The binder covers a surface of its target, a cupin domain protein from the Bacteroidota/Chlorobiota group, that is built from strands and neighboring loops. Leucines and lysines from early in the chain lie there beside polar and hydrophobic residues from the C-terminal end. The binder is a 121-residue nanobody, and numbering is sequential along each chain.

Target sequence: MDTIQEKILPKLLLLDKKDQHKVLRVTGEAGMSMPEHISTKEAVVIIQEGEATFEIDHKNYNLKKDDVFIIPAGAKHKLDIQSNFQAVVIMDIDSQIEFIN

Starting nanobody: EVQLVESGGRLVRTGGSLRLSCAASGRTSKVDQMGWFRQAPGKEREVVAAINIGGSYTWHADFVKGRFTISRDNAKNTVYLQMNSLKPEDTAVYYCAASDVPTPGFDYEYWGQGTQVTVSS

In silico complex, binder last:
């Protein structure tokens, strides 16, 4: 039986981590989604490829290549990927991700 | 480059308690999440519990909820699994694992060698 859960979730990769910031890359394909979560501090998102819908505090934002967006601290958000997607996420070193179950 | 060493596994009776420890060493500053997994003979490995580096987010599998608790010490290099009300079906090798990224799928990069927990009638 195939690994359906691996096809549902986008991939995260740590690109760099220094004294003040950490930088992640998010990649995924159409139909993938990141489940609802918060970051404890602001997160800067830079879209490098593709398109995704971000639901942030019950509002939907369609973001695409070259868009830059800041997710407020504590804001519940989720991500639904619409086309082959790549983004960079910049976070404070002390920021923590908390998934909502 | 991150090494994980589990300890504390042993034989205990049904209803007993046990505390597992996981010491992390190496380049631990990049670790974002740690967790406990287990594998019983003939079964697939399954996630038991997870915790983020700050300790603000914990997750426990339903089959251990109310019985097992994951925690970290303040030094952030050691993760614990407190196991209470143990049952024979908890018998397994328990693995500590770690990830550099938040991962809701529990796809972790670093793994310990495991510690055996055996629960007897």
């Amino acid at each position: 039986m195939d690994t359906i859960q691996e096809k549902i979730l986008p991939k995260l990769l740590l690109l760099d981590k220094k004294d003040q910031h950490k930088v992640l890359r998010v990649t995924g394909e159409a139909g993938m989604s990141m489940p609802e979560h918060i970051s404890t501090k602001e997160a800067v998102v830079i879209i490098q490829e593709g398109e995704a819908t971000f639901e942030i505090d019950h509002k939907n934002y369609n973001l695409k290549k070259d868009d830059v967006f800041i997710i407020p601290a504590g804001a519940k958000h989720k991500l639904d990927i619409q086309s082959n997607f790549q983004a960079v996420v910049i976070m404070d070193i002390d920021s923590q991700i908390e998934f909502i179950n | 480059e991150v090494q994980l060493v589990e300890s504390g596994g042993r034989l205990v009776r049904t209803g007993g308690s046990l505390r597992l420890s996981c010491a992390a060493s190496g380049r631990t500053s990049k670790v974002d999440q740690m967790g406990w997994f287990r594998q019983a003979p003939g079964k697939e490995r399954e996630v038991v519990a997870a915790i983020n580096i700050g300790g603000s987010y914990t997750w426990h599998a339903d089959f251990v909820k109310g019985r097992f608790t994951i925690s970290r010490d303040n030094a952030k290099n050691t993760v614990y699994l407190q196991m209470n009300s143990l049952k024979p079906e908890d018998t397994a090798v328990y693995y500590c694992a770690a990830s550099d990224v938040p991962t809701p799928g529990f796809d972790y990069e670093y793994w310990g060698q495991g510690t055996q927990v055996t629960v007897s009638s």

The nanobody's CDR1 loop meets target K17 and K22, CDR2 runs along target Q96 to F99, and CDR3 covers a hydrophobic patch that includes target L12, L14, L24 and F99. However plausible they seem, all structures and binding effects here are computed, not measured. Each step mutates the parent, meaning the best design so far, and residues belong to the binder unless labelled as the target's.

## Step 1: D32Y/N52Y/G54V

D32 forms a salt bridge with target K22, N52 grazes target Q96 to E98, and the G54 backbone hydrogen-bonds to target Q96. Is D32Y/N52Y/G54V expected to outperform the parent at binding?

Prediction: No, it underperforms badly. No reliable bound arrangement emerges. Losing the charge pair and crowding CDR2 are both possible causes.

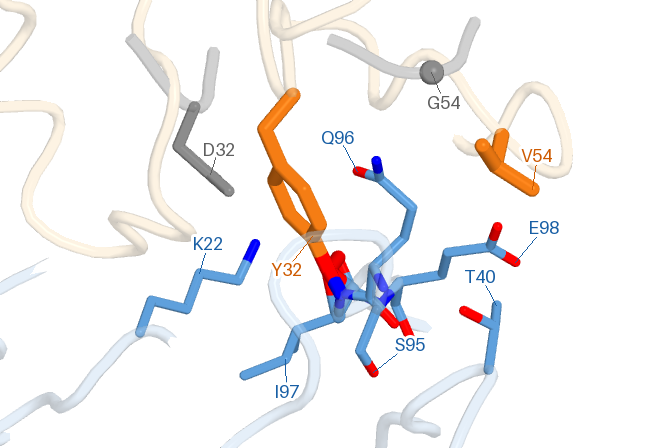
D32Y and G54V near target K22 and Q96 to E98, with old side chains gray, new ones orange and target residues blue. Here and below, any dashes link polar atoms that lie close in one sampled model; the description keeps to bonds found in a majority of the models.

## Step 2: K30Y/Y57V/W59Y

Y57 rests against target E98 and F99, while K30 brushes target L14 and K17, and W59 just reaches target N101. Is K30Y/Y57V/W59Y an upgrade for predicted binding?

Prediction: No, it's a downgrade. Y30 settles against target L14 and K17, and D107 pairs with target K11, but V57 and Y59 make no lasting contact. S56 also loses its hydrogen bond to target E98, and P102 leaves target F99. Valine may be too short to replace the ring at 57, though that mutation is not tested alone.

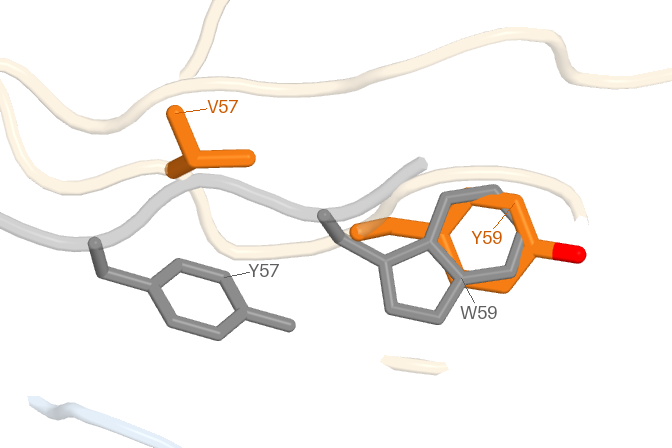
Y57V and W59Y, with the old binder laid onto the new pose and no target residue near enough to draw.

## Step 3: I53G/P102F/F106K

P102 nestles among target L12, L24, I97 and F99. I53 skims target Q96, and F106 has no consistent partner. In what direction, if any, would I53G/P102F/F106K move modelled binding?

Prediction: Sharply downward. The nanobody cannot be placed with confidence. P102F is the natural suspect because it alters a well-packed position, but the other mutations could contribute.

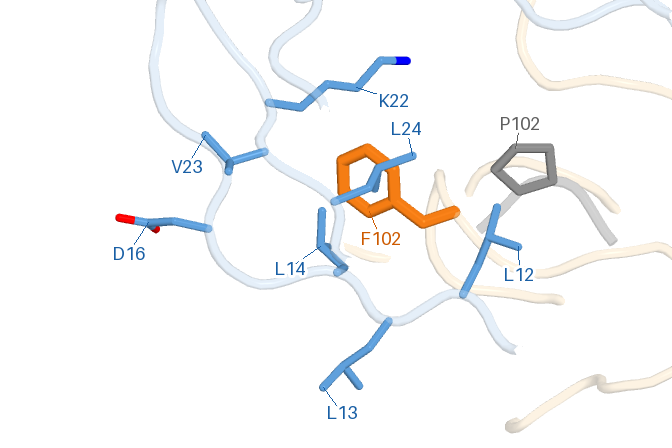
P102F with the variant laid onto the parent's pose, near target L12, L14 and L24.

## Step 4: P102F

Here only the proline that sits against target L12, L24, I97 and F99 changes. In terms of predicted binding, is P102F an improvement or a regression?

Prediction: A large regression. This mutation alone is enough to leave no credible complex. Phenylalanine is hydrophobic like the patch, so the likely trouble is its size or the loss of proline's constraint on the loop.

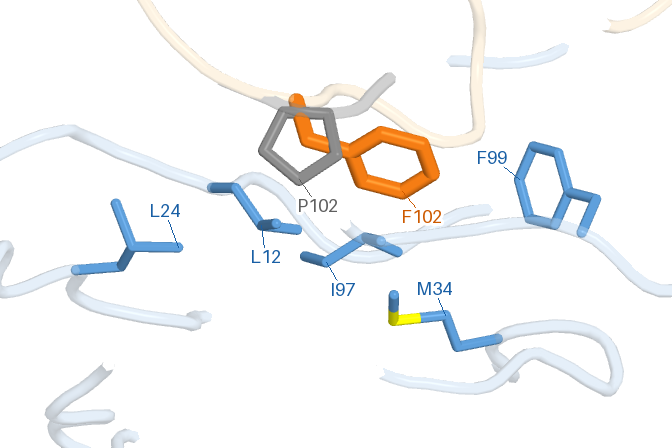
P102F among target L12, L24, M34, I97 and F99.

## Step 5: N52P/V101I/P102S

V101 lies along target L12, L13 and L14, next to P102 in the hydrophobic patch, and N52 lightly touches target Q96 to E98. In which direction does N52P/V101I/P102S push computed binding?

Prediction: Steeply downward. There is no dependable pose to inspect. Polar serine probably suits the leucines poorly, and proline at 52 could distort CDR2, but the effects cannot be separated.

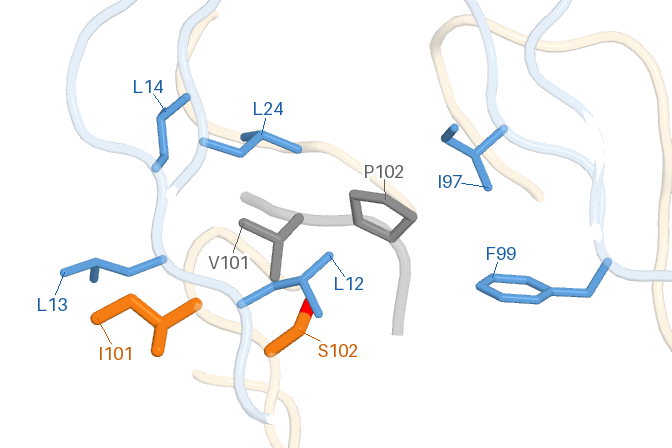
P102S and V101I with the variant laid onto the parent's pose, near target L12 to L14, L24, I97 and F99.

## Step 6: T103L

T103 sits between the two CDR3 prolines and only grazes target F99. Is T103L expected to bind better than the parent?

Prediction: No, it falls far short, and its placement becomes uncertain. So slight a contact does not explain this. Threonine may help shape the loop that presents both prolines.

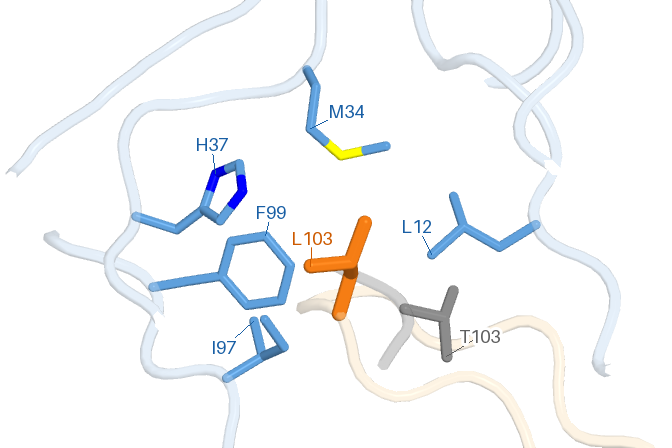
T103L with the variant laid onto the parent's pose, near target M34, H37 and F99.

## Step 7: S29D/K30Y/P102L

The S29 backbone hydrogen-bonds to target K17, K30 skims target L14 and K17, and P102 occupies the hydrophobic patch. Is S29D/K30Y/P102L an upgrade for modelled binding?

Prediction: No, it's a severe downgrade. No convincing complex forms. K30Y is compatible with a bound pose in step 2, so suspicion falls more on the lost proline or the new charge at 29.

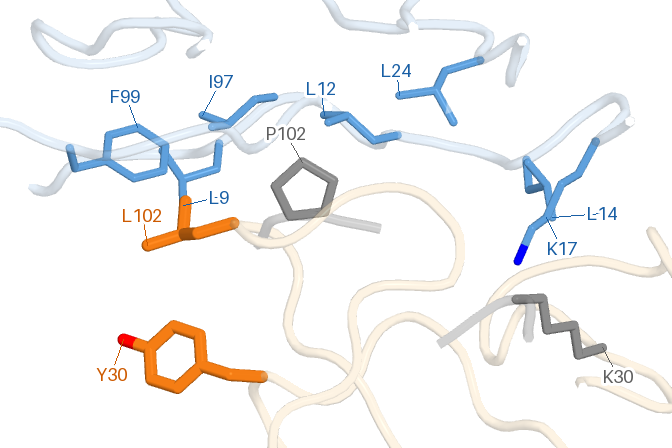
P102L and K30Y with target L12, L14, K17, L24 and F99.

## Step 8: S29P

S29, in CDR1, holds target K17 through its backbone. In what direction, if any, would S29P move predicted binding?

Prediction: Downward. P29 keeps only a glancing contact with target K17, and the K30 backbone takes over the hydrogen bond. Proline's rigid ring probably shifts the loop into a less favorable fit.

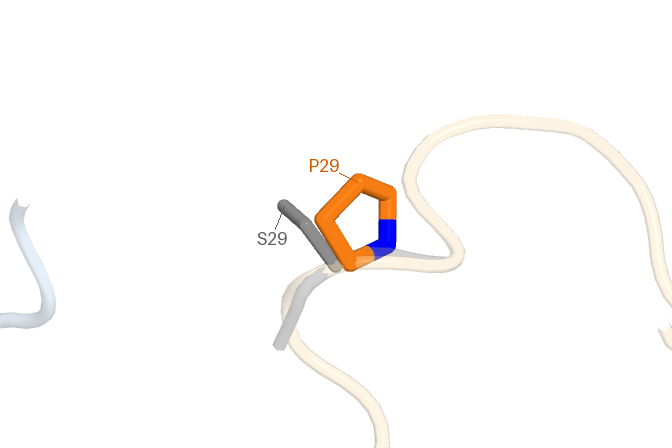
S29P, with no target residue close enough to draw.

## Step 9: V31W

V31, also in CDR1, makes marginal contact with target K17. For computed binding, is V31W an improvement or a regression?

Prediction: A major regression. The variant has no trustworthy pose, and the parent's contacts offer little explanation. Tryptophan might not fit the space that valine fills within the loop.

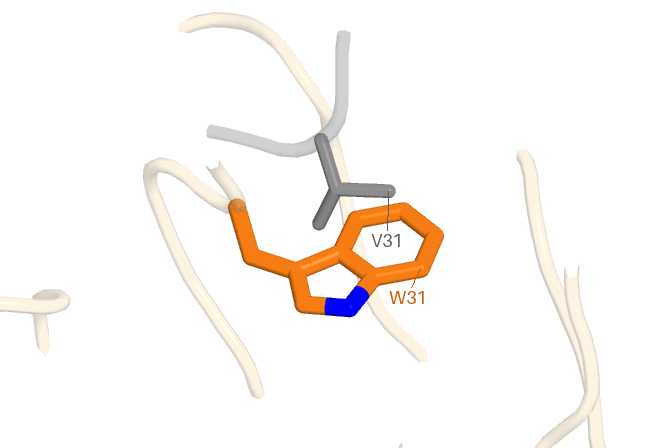
V31W, with no target residue within drawing range.

## Step 10: V31S

The same valine, at the fringe of target K17, now becomes small and polar. In which direction does V31S push predicted binding?

Prediction: Far downward, again with no settled pose. Since both a larger and a smaller residue fare poorly, valine's compact, branched, nonpolar shape probably supports CDR1 itself.

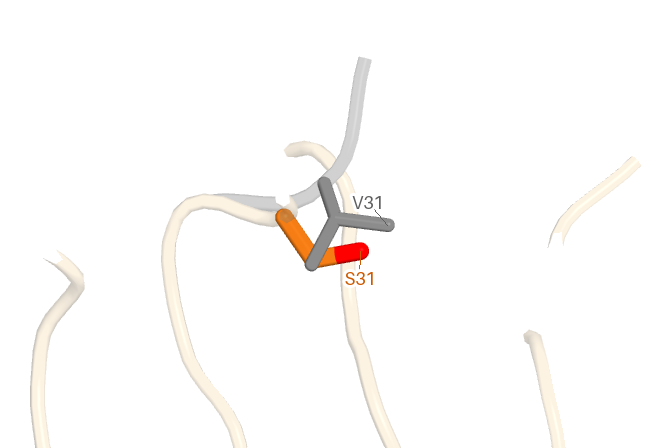
V31S, shown without target residues because none is near enough.

## Step 11: S29E/P102W/G105I

S29 bonds to target K17 through its backbone, P102 presses into the hydrophobic patch, and G105 brushes target L9. Is S29E/P102W/G105I expected to outperform the parent?

Prediction: No, it underperforms by a wide margin. Its position on the target is unresolved. No single mutation can be blamed, although the result fits the poor showing of every variant that replaces P102.

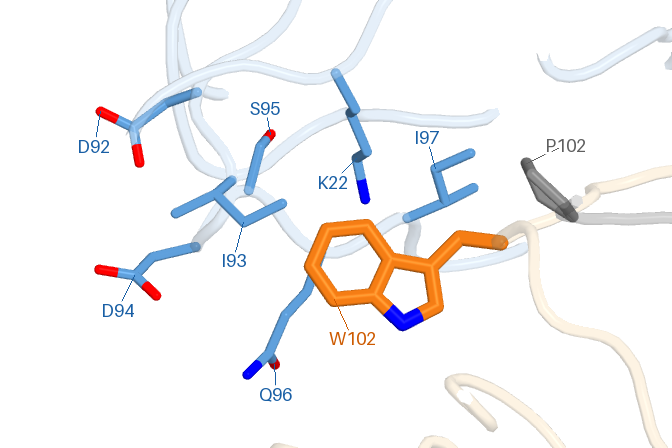
P102W with target K22 and D92 to I97.

## Step 12: K30S/I53S/P104T

P104 fits against target L9, M34, P35 and F99. K30 has faint contact with target L14 and K17, as I53 does with target Q96. Is K30S/I53S/P104T an upgrade for predicted binding?

Prediction: No, it's a downgrade. S30 stays peripheral and S53 gains a hydrogen bond to target Q96, but T104 retains only target F99, and the salt bridge from D32 to target K22 disappears. The lost packing and charge pair plausibly outweigh the new bond.

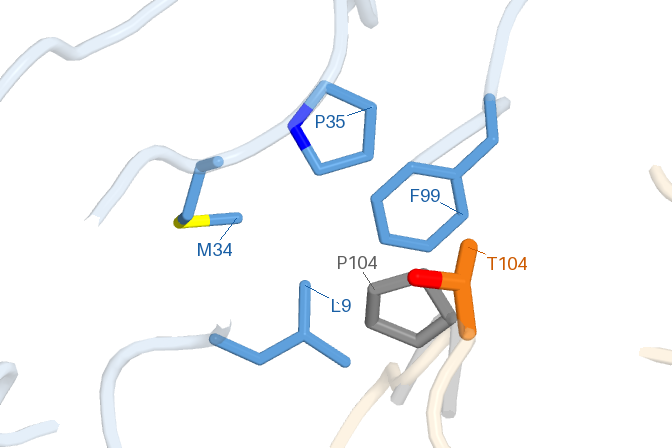
P104T beside target L9, M34, P35 and F99.

## Step 13: G54D

G54, in CDR2, has no side chain and hydrogen-bonds to target Q96 through its backbone. In what direction, if any, would G54D move modelled binding?

Prediction: Strongly downward. No bound geometry is reliable. A negative charge may be unwelcome near target E98, or costly to shield from water beside target Q96.

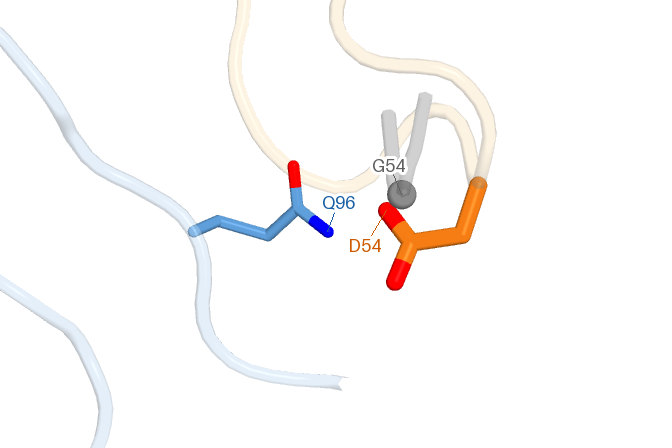
G54D next to target Q96.

## Step 14: I53A

I53 is a bulky hydrophobic residue that only skims the polar target Q96. In terms of predicted binding, is I53A an improvement or a regression?

Prediction: An improvement, and this variant becomes the parent. A53 still just touches target Q96, but N52 gains a hydrogen bond to the backbone of target I97. Meanwhile P102 slips off target L12, and P104 off target M34. The smaller side chain may let CDR2 lie better along the target's strand.

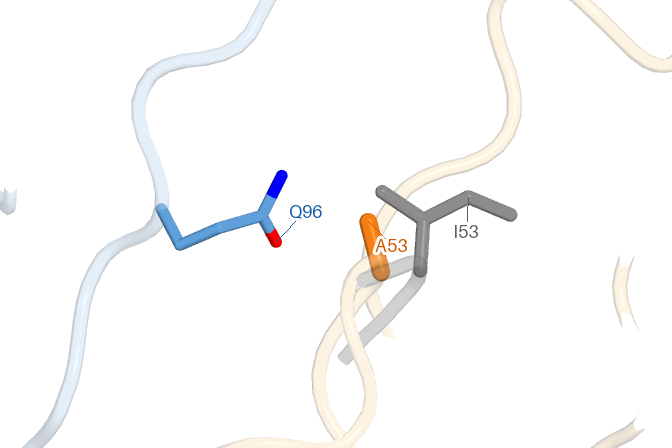
I53A next to target Q96.

## Step 15: G54N/Y57W/G105K

In the parent, which now carries I53A, the G54 backbone bonds to target Q96, Y57 lies on target E98 and F99, and G105 grazes target L9. In which direction does G54N/Y57W/G105K push computed binding?

Prediction: Upward, and all three mutations carry forward. N54 keeps the backbone bond and also leans on target Q96. W57 preserves the aromatic packing and adds a hydrogen bond to the backbone of target F99. K105 bonds to the backbone of target L9 and lies against target L9 and K11. Elsewhere, the A53 backbone bonds to target Q96, and P102 sits against target L12 and L24 while leaving target F99.

All three new side chains can donate hydrogen bonds, which probably suits a surface with exposed backbone, but this step cannot divide the credit.

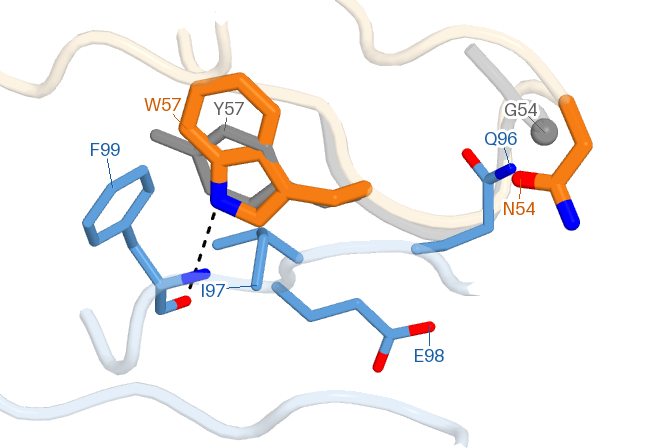
Y57W and G54N along target Q96, I97, E98 and F99.

## Step 16: W57Y

W57 covers target E98 and F99 and hydrogen-bonds to the latter's backbone. Is W57Y, which restores the starting residue, expected to outperform the new parent?

Prediction: No, it underperforms heavily, with no reliable pose, so W57 stays. Tryptophan's broad ring and NH donor probably provide a fit that tyrosine cannot copy. Earlier parents do hold a pose with tyrosine, so this dependence seems tied to having N54, K105 or both.

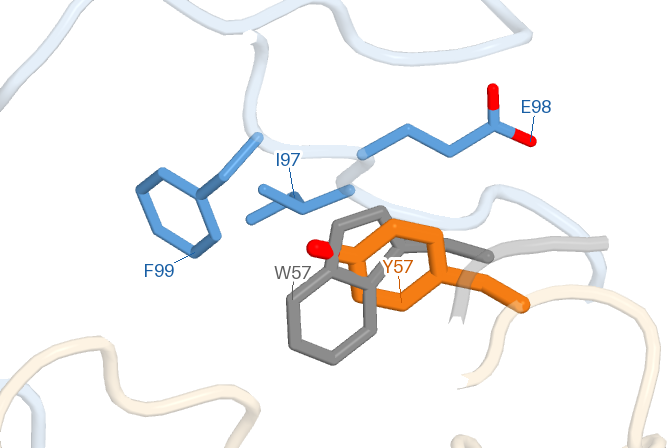
W57Y beside target I97, E98 and F99.

## What the target favors

The best design is I53A/G54N/Y57W/G105K, from step 15. It is predicted to bind far better than the starting nanobody, with moderate confidence in the modelled interface.

Final sequence: EVQLVESGGRLVRTGGSLRLSCAASGRTSKVDQMGWFRQAPGKEREVVAAINANGSWTWHADFVKGRFTISRDNAKNTVYLQMNSLKPEDTAVYYCAASDVPTPKFDYEYWGQGTQVTVSS

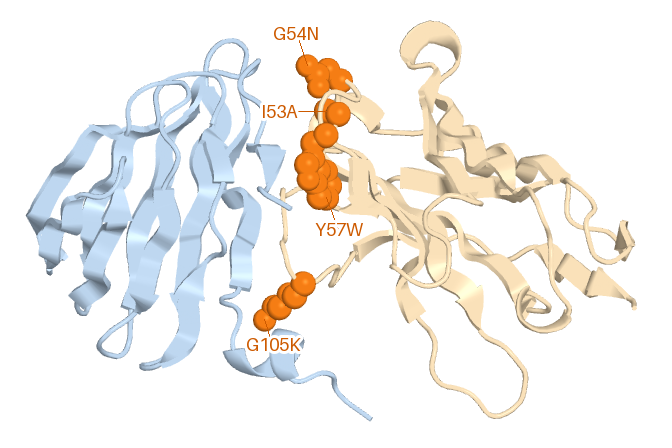
The whole final complex, with the target pale blue, the binder pale orange and side chains that differ from the start as orange spheres.

In CDR3, the predictions favor compact nonpolar residues over the hydrophobic patch: V101 on target L12 to L14, P102 on target L12, L24 and I97, and P104 on target L9, M34, P35 and F99. Around them, D100 rests on target L14, K105 reaches the backbone of target L9, and D107 forms a salt bridge with target K11.

In CDR2, they favor hydrogen bonds from N52, A53, N54, S56 and W57 along target Q96 to F99, with a small residue at 53, an uncharged one at 54 and tryptophan at 57. In CDR1, they favor keeping the S29 backbone bond to target K17 and an acidic D32 opposite target K22.

The predictions argue against replacing P102, placing proline at 29 or aspartate at 54, and, on weaker evidence from combined mutations, giving up D32 or P104. They also favor leaving V31 and T103 in place: residues that hardly touch the target may still shape the loops that do.